# Side-chain swaps in an antibody against a Linum tenue ADP-ribosyl cyclase

Our target is ADP-ribosyl cyclase/cyclic ADP-ribose hydrolase from Linum tenue, possibly just one domain of it: MLSIVVLSGGYASSEYCLDELVKIMNCRKENGHRVFPVYYKVSPDDDVADPASSGVYKADLDRHKRRHSYDRVATWIHALRSISHISGWVVTDHT

We start from this antibody Fv, numbered sequentially along each chain: VH: EVQLLESGGGLVQPGGSLRLSCAASGFSLSNKPITWVRQAPGKGLEWVSSIRGSRGRTYYADSVKGRFTISRDNSKNTLYLQMNSLRAEDTAVYYCAKLIVYDSDGYYRPLWGRGTLVTVSS VL: DIQMTQSPSSLSASVGDRVTITCRASQSVVDELNWYQQKPGKAPKLLIYAANQRASGVPSRFSGSGSGTDFTLTISSLQPEDFATYYCQQYLSNYLTFGQGTKLEIK

The two are predicted to dock like this:
């Protein structure tokens, strides 16, 4: 059982994608579900691990904070942070 | 051996400056969160500052913002805390800590230094 | 900032007692909560991470529970080496915060 998650610059714009990520990361925590991230032109250590402070996801998360409860946005930030320390394929402009 | 070693503590007068160093060995500081935490004598733990990511974004507690500057020199694998405009309430043991990190096998393995004492007194 | 409030501030207990320490966050931290043990003159030692995950080498008498805003550290049968100060700490925010600490003393 393996989920491949492509984290693109637009990933955090979709509440649907973020909810799916939460489900995937809960399955990993609870059942040992395998996750393989692809960091597509985003930095795992900067953009994904620190998504609300700066970088490619900040604007989307700021919009979500205005439209959704604190708890829901906190859960999304937690899911992004959790996947960020899983080794995967990092695709850059130079790859 | 993986370790963090703080240095640069000492006695300084109010309004003075001091630079703390934290030398890392056995791992790279270059893109992982690294943190200063302090503890005043007989008091609890207080987060001071963090630096994180390859872009080196910095975060400060309100009590030190504008007075303290965290930085990192990747070529020396060393974290710094520049402390200016020191006050008596800055007196504490200062710890360098790696609080949000997993090892390559996925185990959560935080690391604390031994601390360095800063005393701000007339 | 997310404020962390521990309860009690101190307690006295005997070897063999069950001890419960609580931690309350002012906003949800999901499960991004650590528990530390600190003995005098020493750096803090991690006991529990992610609210309920025991760190490597920590005895099974230590357990953590809770999520969101309310968290508990339990020591099921207190040992002489467990007399220390305990801190909770959230790491959901980049502005990390600690509880004020709970001092556990021998009765």
């Amino acid at each position: 059982m393996l989920s491949i998650v492509v984290l693109s610059g637009g990933y955090a714009s979709s509440e649907y994608c973020l909810d799916e990520l939460v489900k995937i990361m809960n399955c990993r925590k609870e059942n040992g579900h395998r996750v393989f991230p692809v960091y597509y032109k985003v930095s795992p250590d900067d953009d994904v691990a620190d998504p609300a402070s700066s970088g490619v996801y900040k604007a989307d998360l700021d919009r979500h904070k205005r439209r959704h409860s604190y708890d829901r946005v906190a859960t999304w930030i937690h899911a992004l942070r959790s996947i960020s320390h899983i080794s995967g394929w990092v695709v850059t402009d130079h790859t | 051996e993986v370790q963090l070693l703080e240095s640069g503590g000492g006695l300084v007068q109010p309004g003075g400056s001091l630079r703390l160093s934290c030398a890392a060995s056995g791992f790279s500081l270059s893109n992982k969160p690294i943190t200063w935490v302090r503890q005043a004598p007989g008091k609890g733990l207080e987060w001071v500052s963090s630096i994180r990511g390859s872009r080196g974004r910095t975060y400060y507690a309100d009590s030190v913002k504008g007075r303290f500057t965290i930085s990192r020199d990747n070529s020396k694998n060393t974290l710094y805390l520049q402390m200016n405009s020191l006050r008596a309430e800055d007196t504490a043991v200062y710890y360098c800590a790696k609080l949000i990190v997993y090892d390559s096998d996925g185990y959560y393995r935080p690391l604390w230094g031994r601390g360095t004492l800063v005393t701000v007194s007339s | 900032d997310i404020q962390m409030t521990q309860s009690p501030s101190s307690l006295s207990a005997s070897v063999g007692d069950r001890v419960t320490i609580t931690c309350r966050a002012s906003q949800s931290v999901v499960d991004e909560l650590n528990w530390y043990q600190q003995k005098p003159g020493k750096a803090p030692k991690l006991l529990i991470y992610a609210a309920n995950q025991r760190a490597s080498g920590v005895p099974s008498r230590f357990s953590g529970s809770g999520s969101g805003t309310d968290f508990t550290l339990t020591i099921s049968s207190l040992q002489p080496e467990d007399f220390a100060t305990y801190y909770c700490q959230q790491y959901l925010s980049n502005y990390l915060t600690f509880g004020q600490g709970t001092k556990l003393e021998i009765k």

Every structure and binding outcome you'll meet here comes from computation rather than experiment.

## VH Asp105 to Tyr

We begin in CDR-H3, where VH Asp105 makes no steady contact with the target. When Tyr is introduced here, predicted binding is greatly weakened.

The Tyr finds no steady partner either, but the antibody shifts, and VH Arg52 trades its hydrogen bond to the target's Ala49 backbone for a salt bridge with target Asp45. The damage may therefore be indirect. We keep the starting design.

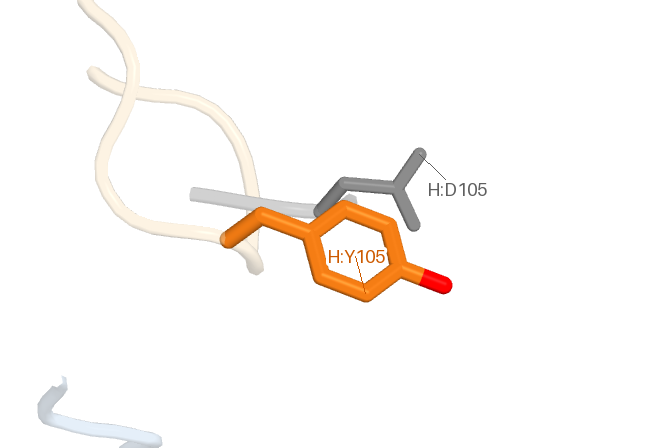
VH Asp105 to Tyr, old side chain gray and new orange, with no target residue (otherwise blue) close enough to draw. Only one of the repeated predictions is pictured each time, with dashes for its possible hydrogen bonds; some don't hold up in repeat predictions, and the text doesn't count them.

## VH Ser54 to Tyr

In CDR-H2, VH Ser54 hydrogen-bonds to target Asp46 through both backbone and side chain. Versus the running best, the Tyr mutant is predicted to be a far weaker binder.

Only the backbone bond survives, the pose moves, and VH Tyr59 loses its bond to target Asp50. The ring is probably too bulky for this spot, and Ser stays.

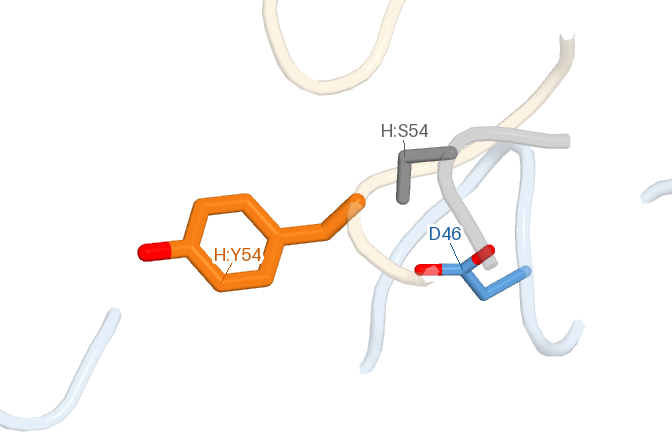
VH Ser54 to Tyr, beside target Asp46.

## VH Ser104 to Asn

VH Ser104, in CDR-H3, has no steady target partner. Here's what Asn does to this binder: it leaves predicted affinity about the same.

Asn finds no lasting contact either. A salt bridge appears between VL Glu32 and target Arg81 without evident benefit, and we keep Ser.

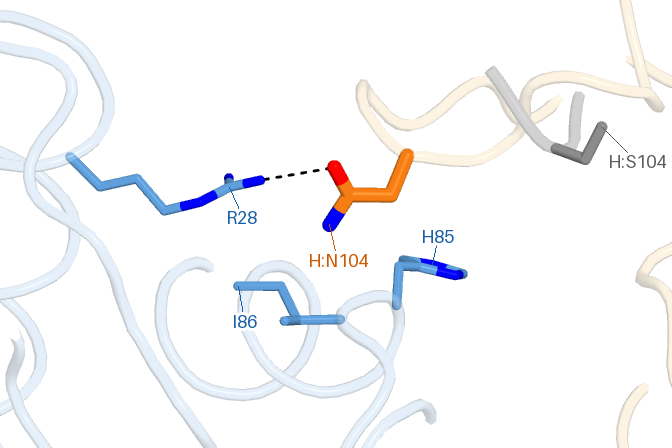
VH Ser104 to Asn, with target Arg28, His85 and Ile86.

## VL Ser28 to Tyr

Over in CDR-L1, VL Ser28 rests against target Tyr70 and hydrogen-bonds to it through the backbone. When Tyr takes its place, modelled binding improves.

The hydrogen bond goes, but the ring lies against both Tyr70 and Asp71 on a target helix. Broader packing plausibly outweighs the lost bond. This mutant becomes the running best.

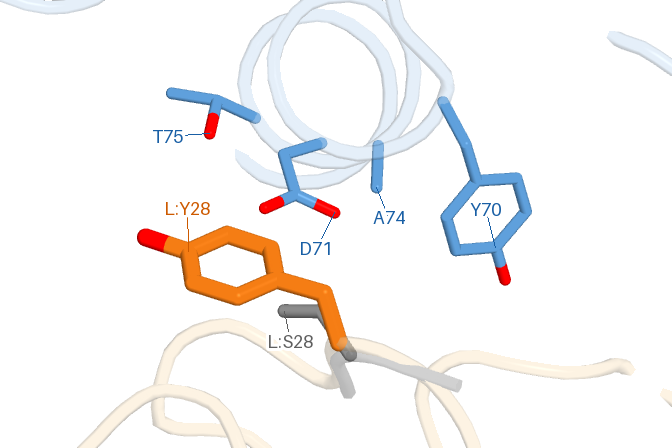
VL Ser28 to Tyr, with target Tyr70, Asp71, Ala74 and Thr75.

## VH Tyr102 to Ser and VL Ser93 to Asn

Now we have a pair. VH Tyr102, in CDR-H3, leans on target His85, while VL Ser93, in CDR-L3, has no steady contact. With Ser and Asn in their respective places, the mutant is predicted to bind more weakly than the running best.

VH Ser102 still meets His85, and VL Asn93 only grazes target Arg81. Losing the ring may cost packing, but we can't separate the swaps. Neither is kept.

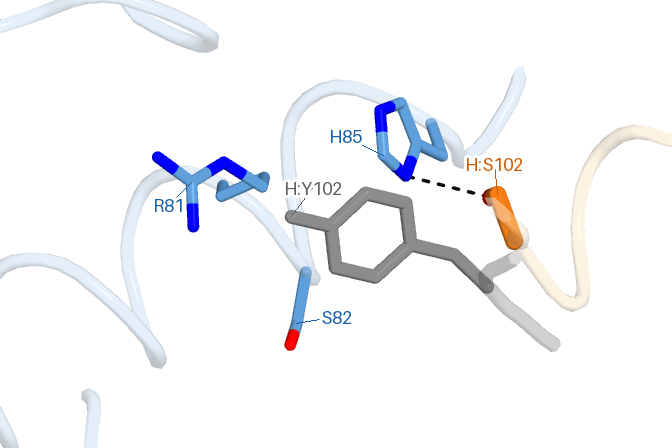
VH Tyr102 to Ser, with target Arg81, Ser82 and His85.

## VH Asp105 to Tyr, alongside VL Tyr28

VH Asp105 still lacks a steady partner. Here's what Tyr does in this background: it sharply lowers computed affinity.

The ring just brushes target Arg28, and VH Arg55 loses its salt bridge to target Asp47. Perhaps the Asp supports the loop's shape, or its charge suits the nearby target arginines. It stays.

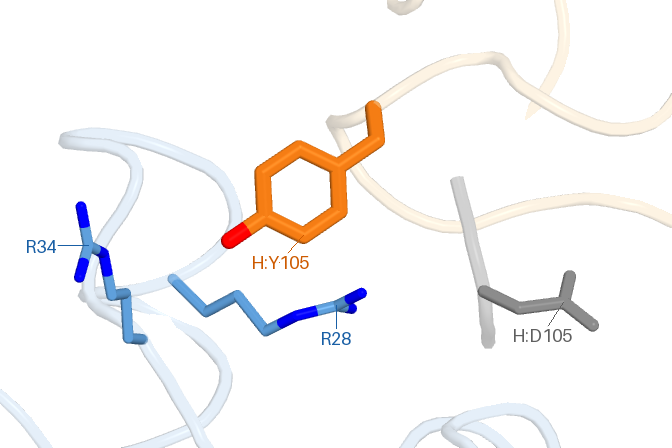
VH Asp105 to Tyr, with target Arg28 and Arg34.

## VL Val30 to Ser

VL Val30, in CDR-L1, sits against the target helix at Ala74 and His78. When Ser is introduced, predicted binding falls steeply.

No reliable pose emerges, so we have no new contacts to read. A small polar side chain presumably can't replace valine's nonpolar packing. We keep Val.

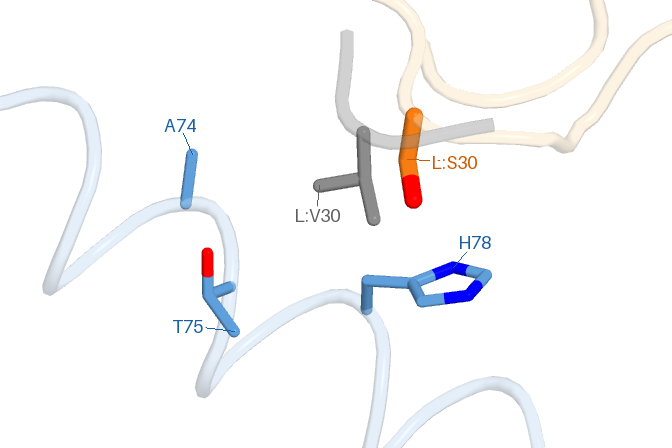
VL Val30 to Ser, with target Ala74, Thr75 and His78.

## VL Leu92 to Asn

In CDR-L3, VL Leu92 touches target His78, and its backbone hydrogen-bonds to target Arg81. Versus the running best, the Asn mutant is expected to be the weaker binder.

The backbone bond holds, but the His78 packing disappears. Asn is about the size of Leu, so its polarity is the likely problem. The swap is dropped.

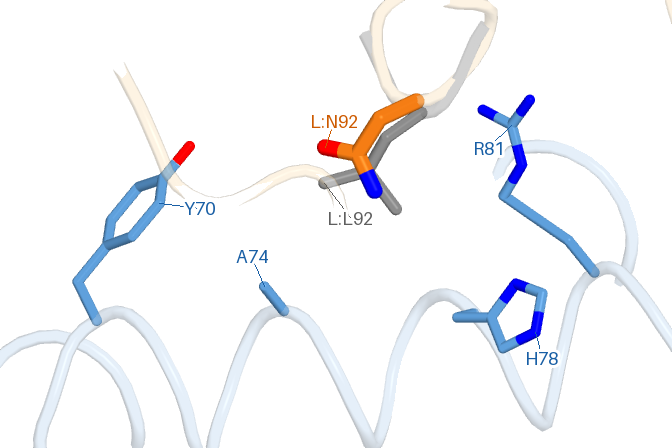
VL Leu92 to Asn, with target Tyr70, Ala74, His78 and Arg81.

## VH Ser104 to Thr and VL Asn94 to Arg

VH Ser104 has no steady contact, whereas VL Asn94, in CDR-L3, hydrogen-bonds to Asp50 and Ser53 in a target loop. Here's what Thr and Arg do together: they lower predicted affinity.

VH Thr104 stays unengaged, and VL Arg94 merely skims target Ala52 and Ser53. VH Tyr59 also loses its bonds to that loop. Disruption of this network is a plausible cause, though neither swap is tested alone. We discard both.

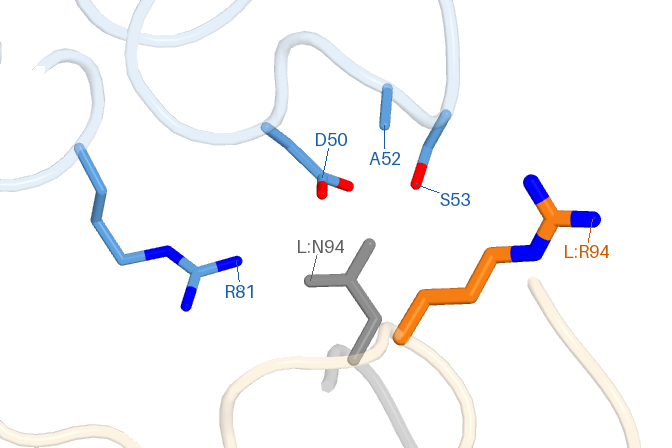
VL Asn94 to Arg, with target Asp50, Ala52, Ser53 and Arg81.

## VL Leu92 to Phe

Back to VL Leu92, with its side chain on target His78 and its backbone bonded to target Arg81. When Phe is introduced into the running best, computed binding improves.

Phe keeps the backbone bond and now packs against target Ala74 and Ile77, while VL Tyr28 also reaches Ala74. The ring seems to suit this nonpolar patch, even though VL Tyr91 loses its backbone bond to Arg81. We carry Phe forward.

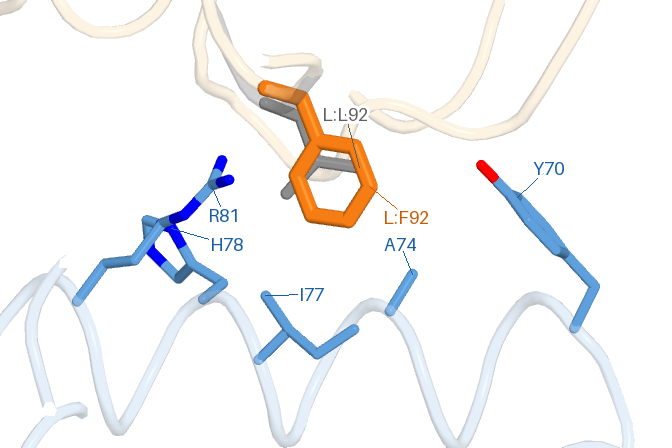
VL Leu92 to Phe, with target Tyr70, Ala74, Ile77, His78 and Arg81.

## VH Tyr102 to Asp and VL Tyr28 to Ser

VH Tyr102 now contacts target Arg81, Ser82 and His85, and VL Tyr28 covers target Tyr70, Asp71 and Ala74. The former becomes Asp and the latter returns to Ser. Versus the running best, this mutant is predicted to be the stronger binder.

VH Asp102 still touches His85, now joined by VH Ser104, and VL Ser28 regains its backbone bond to Tyr70. An acid may suit the neighbourhood of Arg81 and His85, but the credit belongs to the pair. Both go forward.

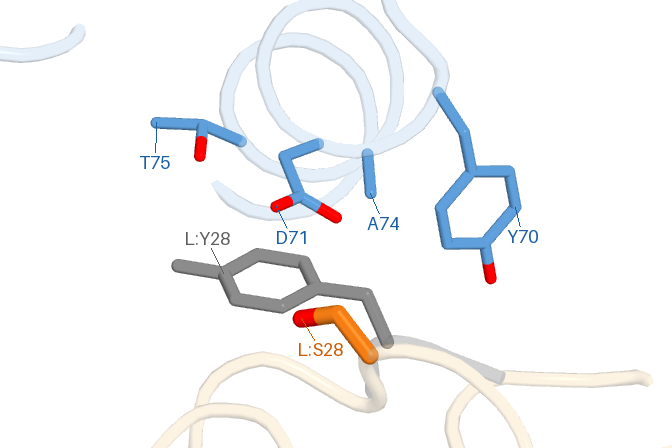
VL Tyr28 to Ser, with target Tyr70, Asp71, Ala74 and Thr75.

## VL Val30 to Leu

VL Val30 still nestles against target Ala74 and His78. Here's what Leu does: it greatly lowers modelled affinity.

Leu reaches the same residues, but VL Phe92 comes off target Ile77. Together with the Ser result, this suggests that shape matters here as well as nonpolar character. Val stays.

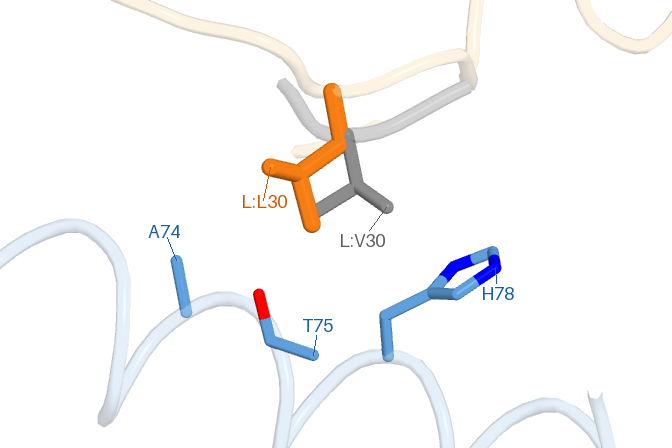
VL Val30 to Leu, with target Ala74, Thr75 and His78.

## VH Ser54 to Asn

At this point VH Ser54 bonds to target Asp46 through its backbone alone. When Asn is introduced, predicted binding is essentially unchanged.

That bond persists, which probably explains why another modest side chain is tolerated. We stay with Ser.

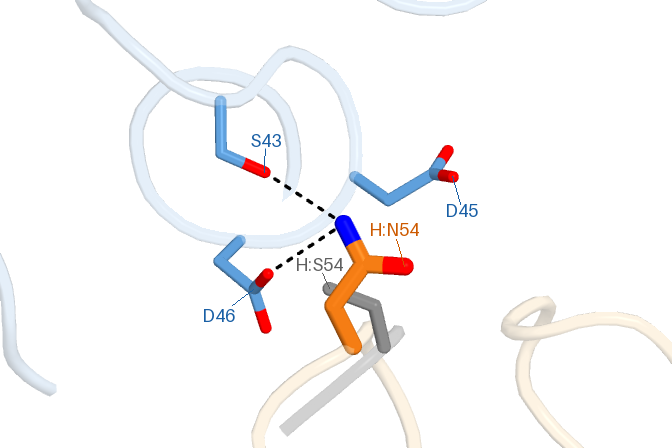
VH Ser54 to Asn, with target Ser43, Asp45 and Asp46.

## VH Ser54 to Thr

Take the same VH Ser54, backbone-bonded to target Asp46, and make it Thr. Versus the running best, this mutant is expected to bind about equally well.

Thr adds a side-chain hydrogen bond to Asp46. Such a bond can yield little, perhaps because both partners give up water to form it. Ser remains.

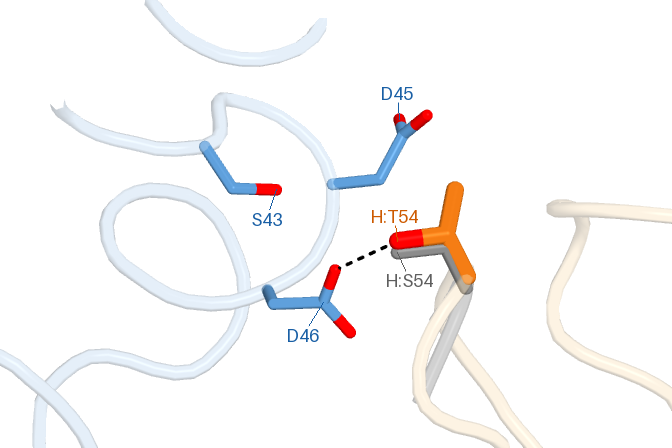
VH Ser54 to Thr, with target Ser43, Asp45 and Asp46.

## VH Asn31 to Gly

In CDR-H1, VH Asn31 lies against target Asp45. Here's what Gly does: it keeps computed affinity roughly level.

Gly hardly reaches Asp45, so that contact apparently contributes little. The running best is unchanged.

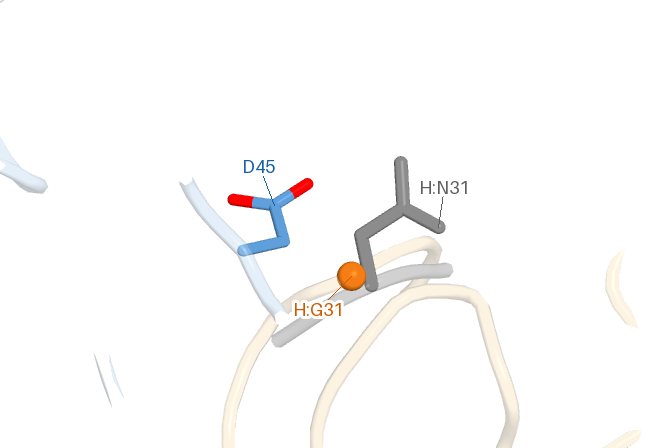
VH Asn31 to Gly, beside target Asp45.

## VH Arg52 to Val

VH Arg52, in CDR-H2, hydrogen-bonds to the target's Ala49 backbone and rests on target Asp50, close to the like charge of target Arg81. When Val is introduced, predicted binding weakens.

Val makes only glancing contact with target Asp46 and Asp50, and VH Arg57 forms salt bridges with them. That apparently doesn't replace the original arginine's reach and hydrogen bonding, so we keep Arg.

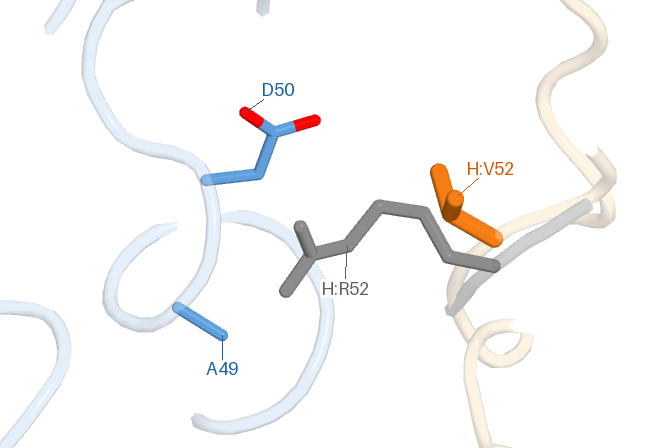
VH Arg52 to Val, with target Ala49 and Asp50.

## VH Gly53 to Ala

Next door, VH Gly53 lightly brushes target Asp45 and Asp46. Versus the running best, the Ala mutant is modelled as a much weaker binder.

Ala presses against Asp45, and VH Ser54 loses its backbone bond to Asp46. The loop may need glycine's small size or backbone freedom. Gly stays.

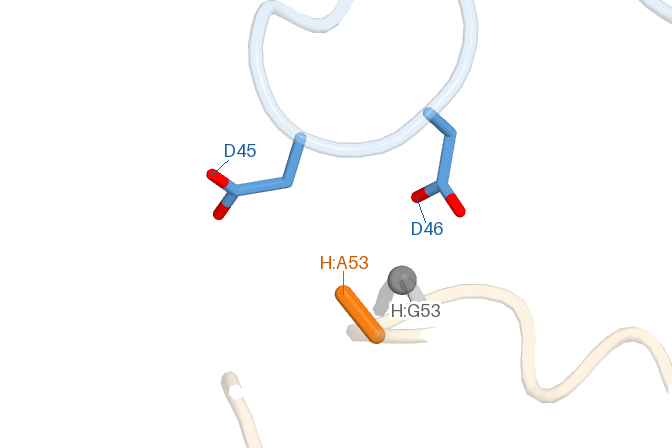
VH Gly53 to Ala, with target Asp45 and Asp46.

## VH Asp102 to Ser and VL Phe92 to Trp

VH Asp102 touches target His85, while VL Phe92 covers target Ala74 and Ile77 and bonds through its backbone to target Arg81. Here's what Ser and Trp do together: they sharply lower predicted affinity.

Those contacts survive, and Trp adds packing against target His78 and Arg81 and a hydrogen bond to target Tyr70. Yet VH Arg52 loses target Ala49 and Asp50, and VH Tyr59 loses its bond to target Ser53. The larger ring may pry VH away, or the lost charge may matter; we can't tell which. Neither swap is kept.

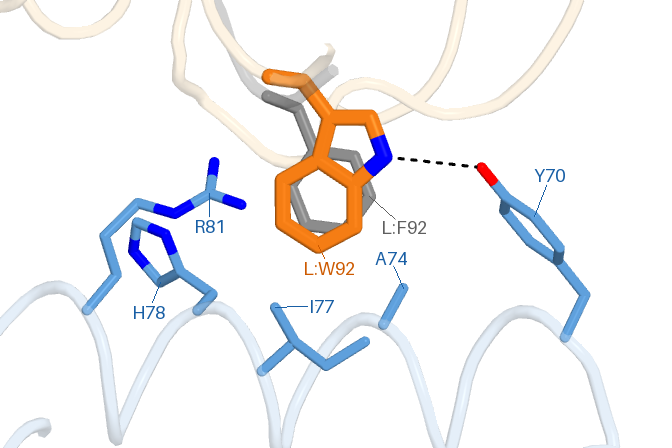
VL Phe92 to Trp, with target Tyr70, Ala74, Ile77, His78 and Arg81.

## What this target wants

The best design overall carries VH Tyr102 to Asp and VL Leu92 to Phe. Its modelled interface is confident, and it is predicted to bind far better than the start.

Here is its sequence: VH: EVQLLESGGGLVQPGGSLRLSCAASGFSLSNKPITWVRQAPGKGLEWVSSIRGSRGRTYYADSVKGRFTISRDNSKNTLYLQMNSLRAEDTAVYYCAKLIVDDSDGYYRPLWGRGTLVTVSS VL: DIQMTQSPSSLSASVGDRVTITCRASQSVVDELNWYQQKPGKAPKLLIYAANQRASGVPSRFSGSGSGTDFTLTISSLQPEDFATYYCQQYFSNYLTFGQGTKLEIK

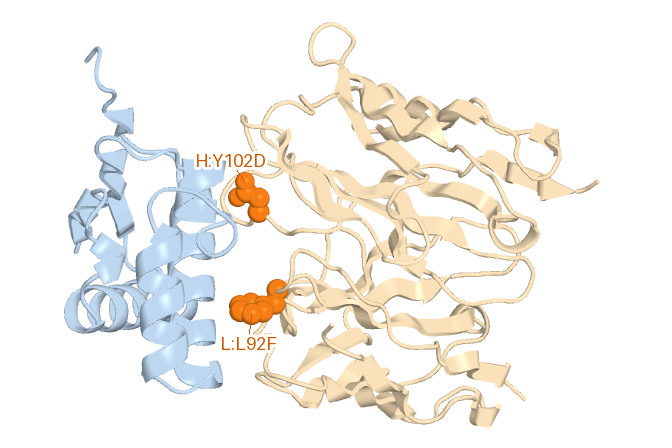
The final complex, target pale blue and binder pale orange, with side chains that differ from the start as orange spheres.

Along the target helix bearing Ala74, Ile77 and His78, the predictions favor well-fitted nonpolar side chains: Val at VL 30 and Phe at VL 92. Near target His85 they favor Asp at VH 102, at least when paired with Ser at VL 28.

Against the target's acidic stretch from Asp45 to Ser53, they favor preserving the polar network of VH Arg52, VH Arg55, VH Tyr59 and VL Asn94, with Gly at VH 53 and a small polar residue at VH 54.

They argue against Tyr at VH 54 or VH 105, Ser or Leu at VL 30, and Asn at VL 92. Above all, be wary of a swap that gains contacts on one part of this target while loosening them on another.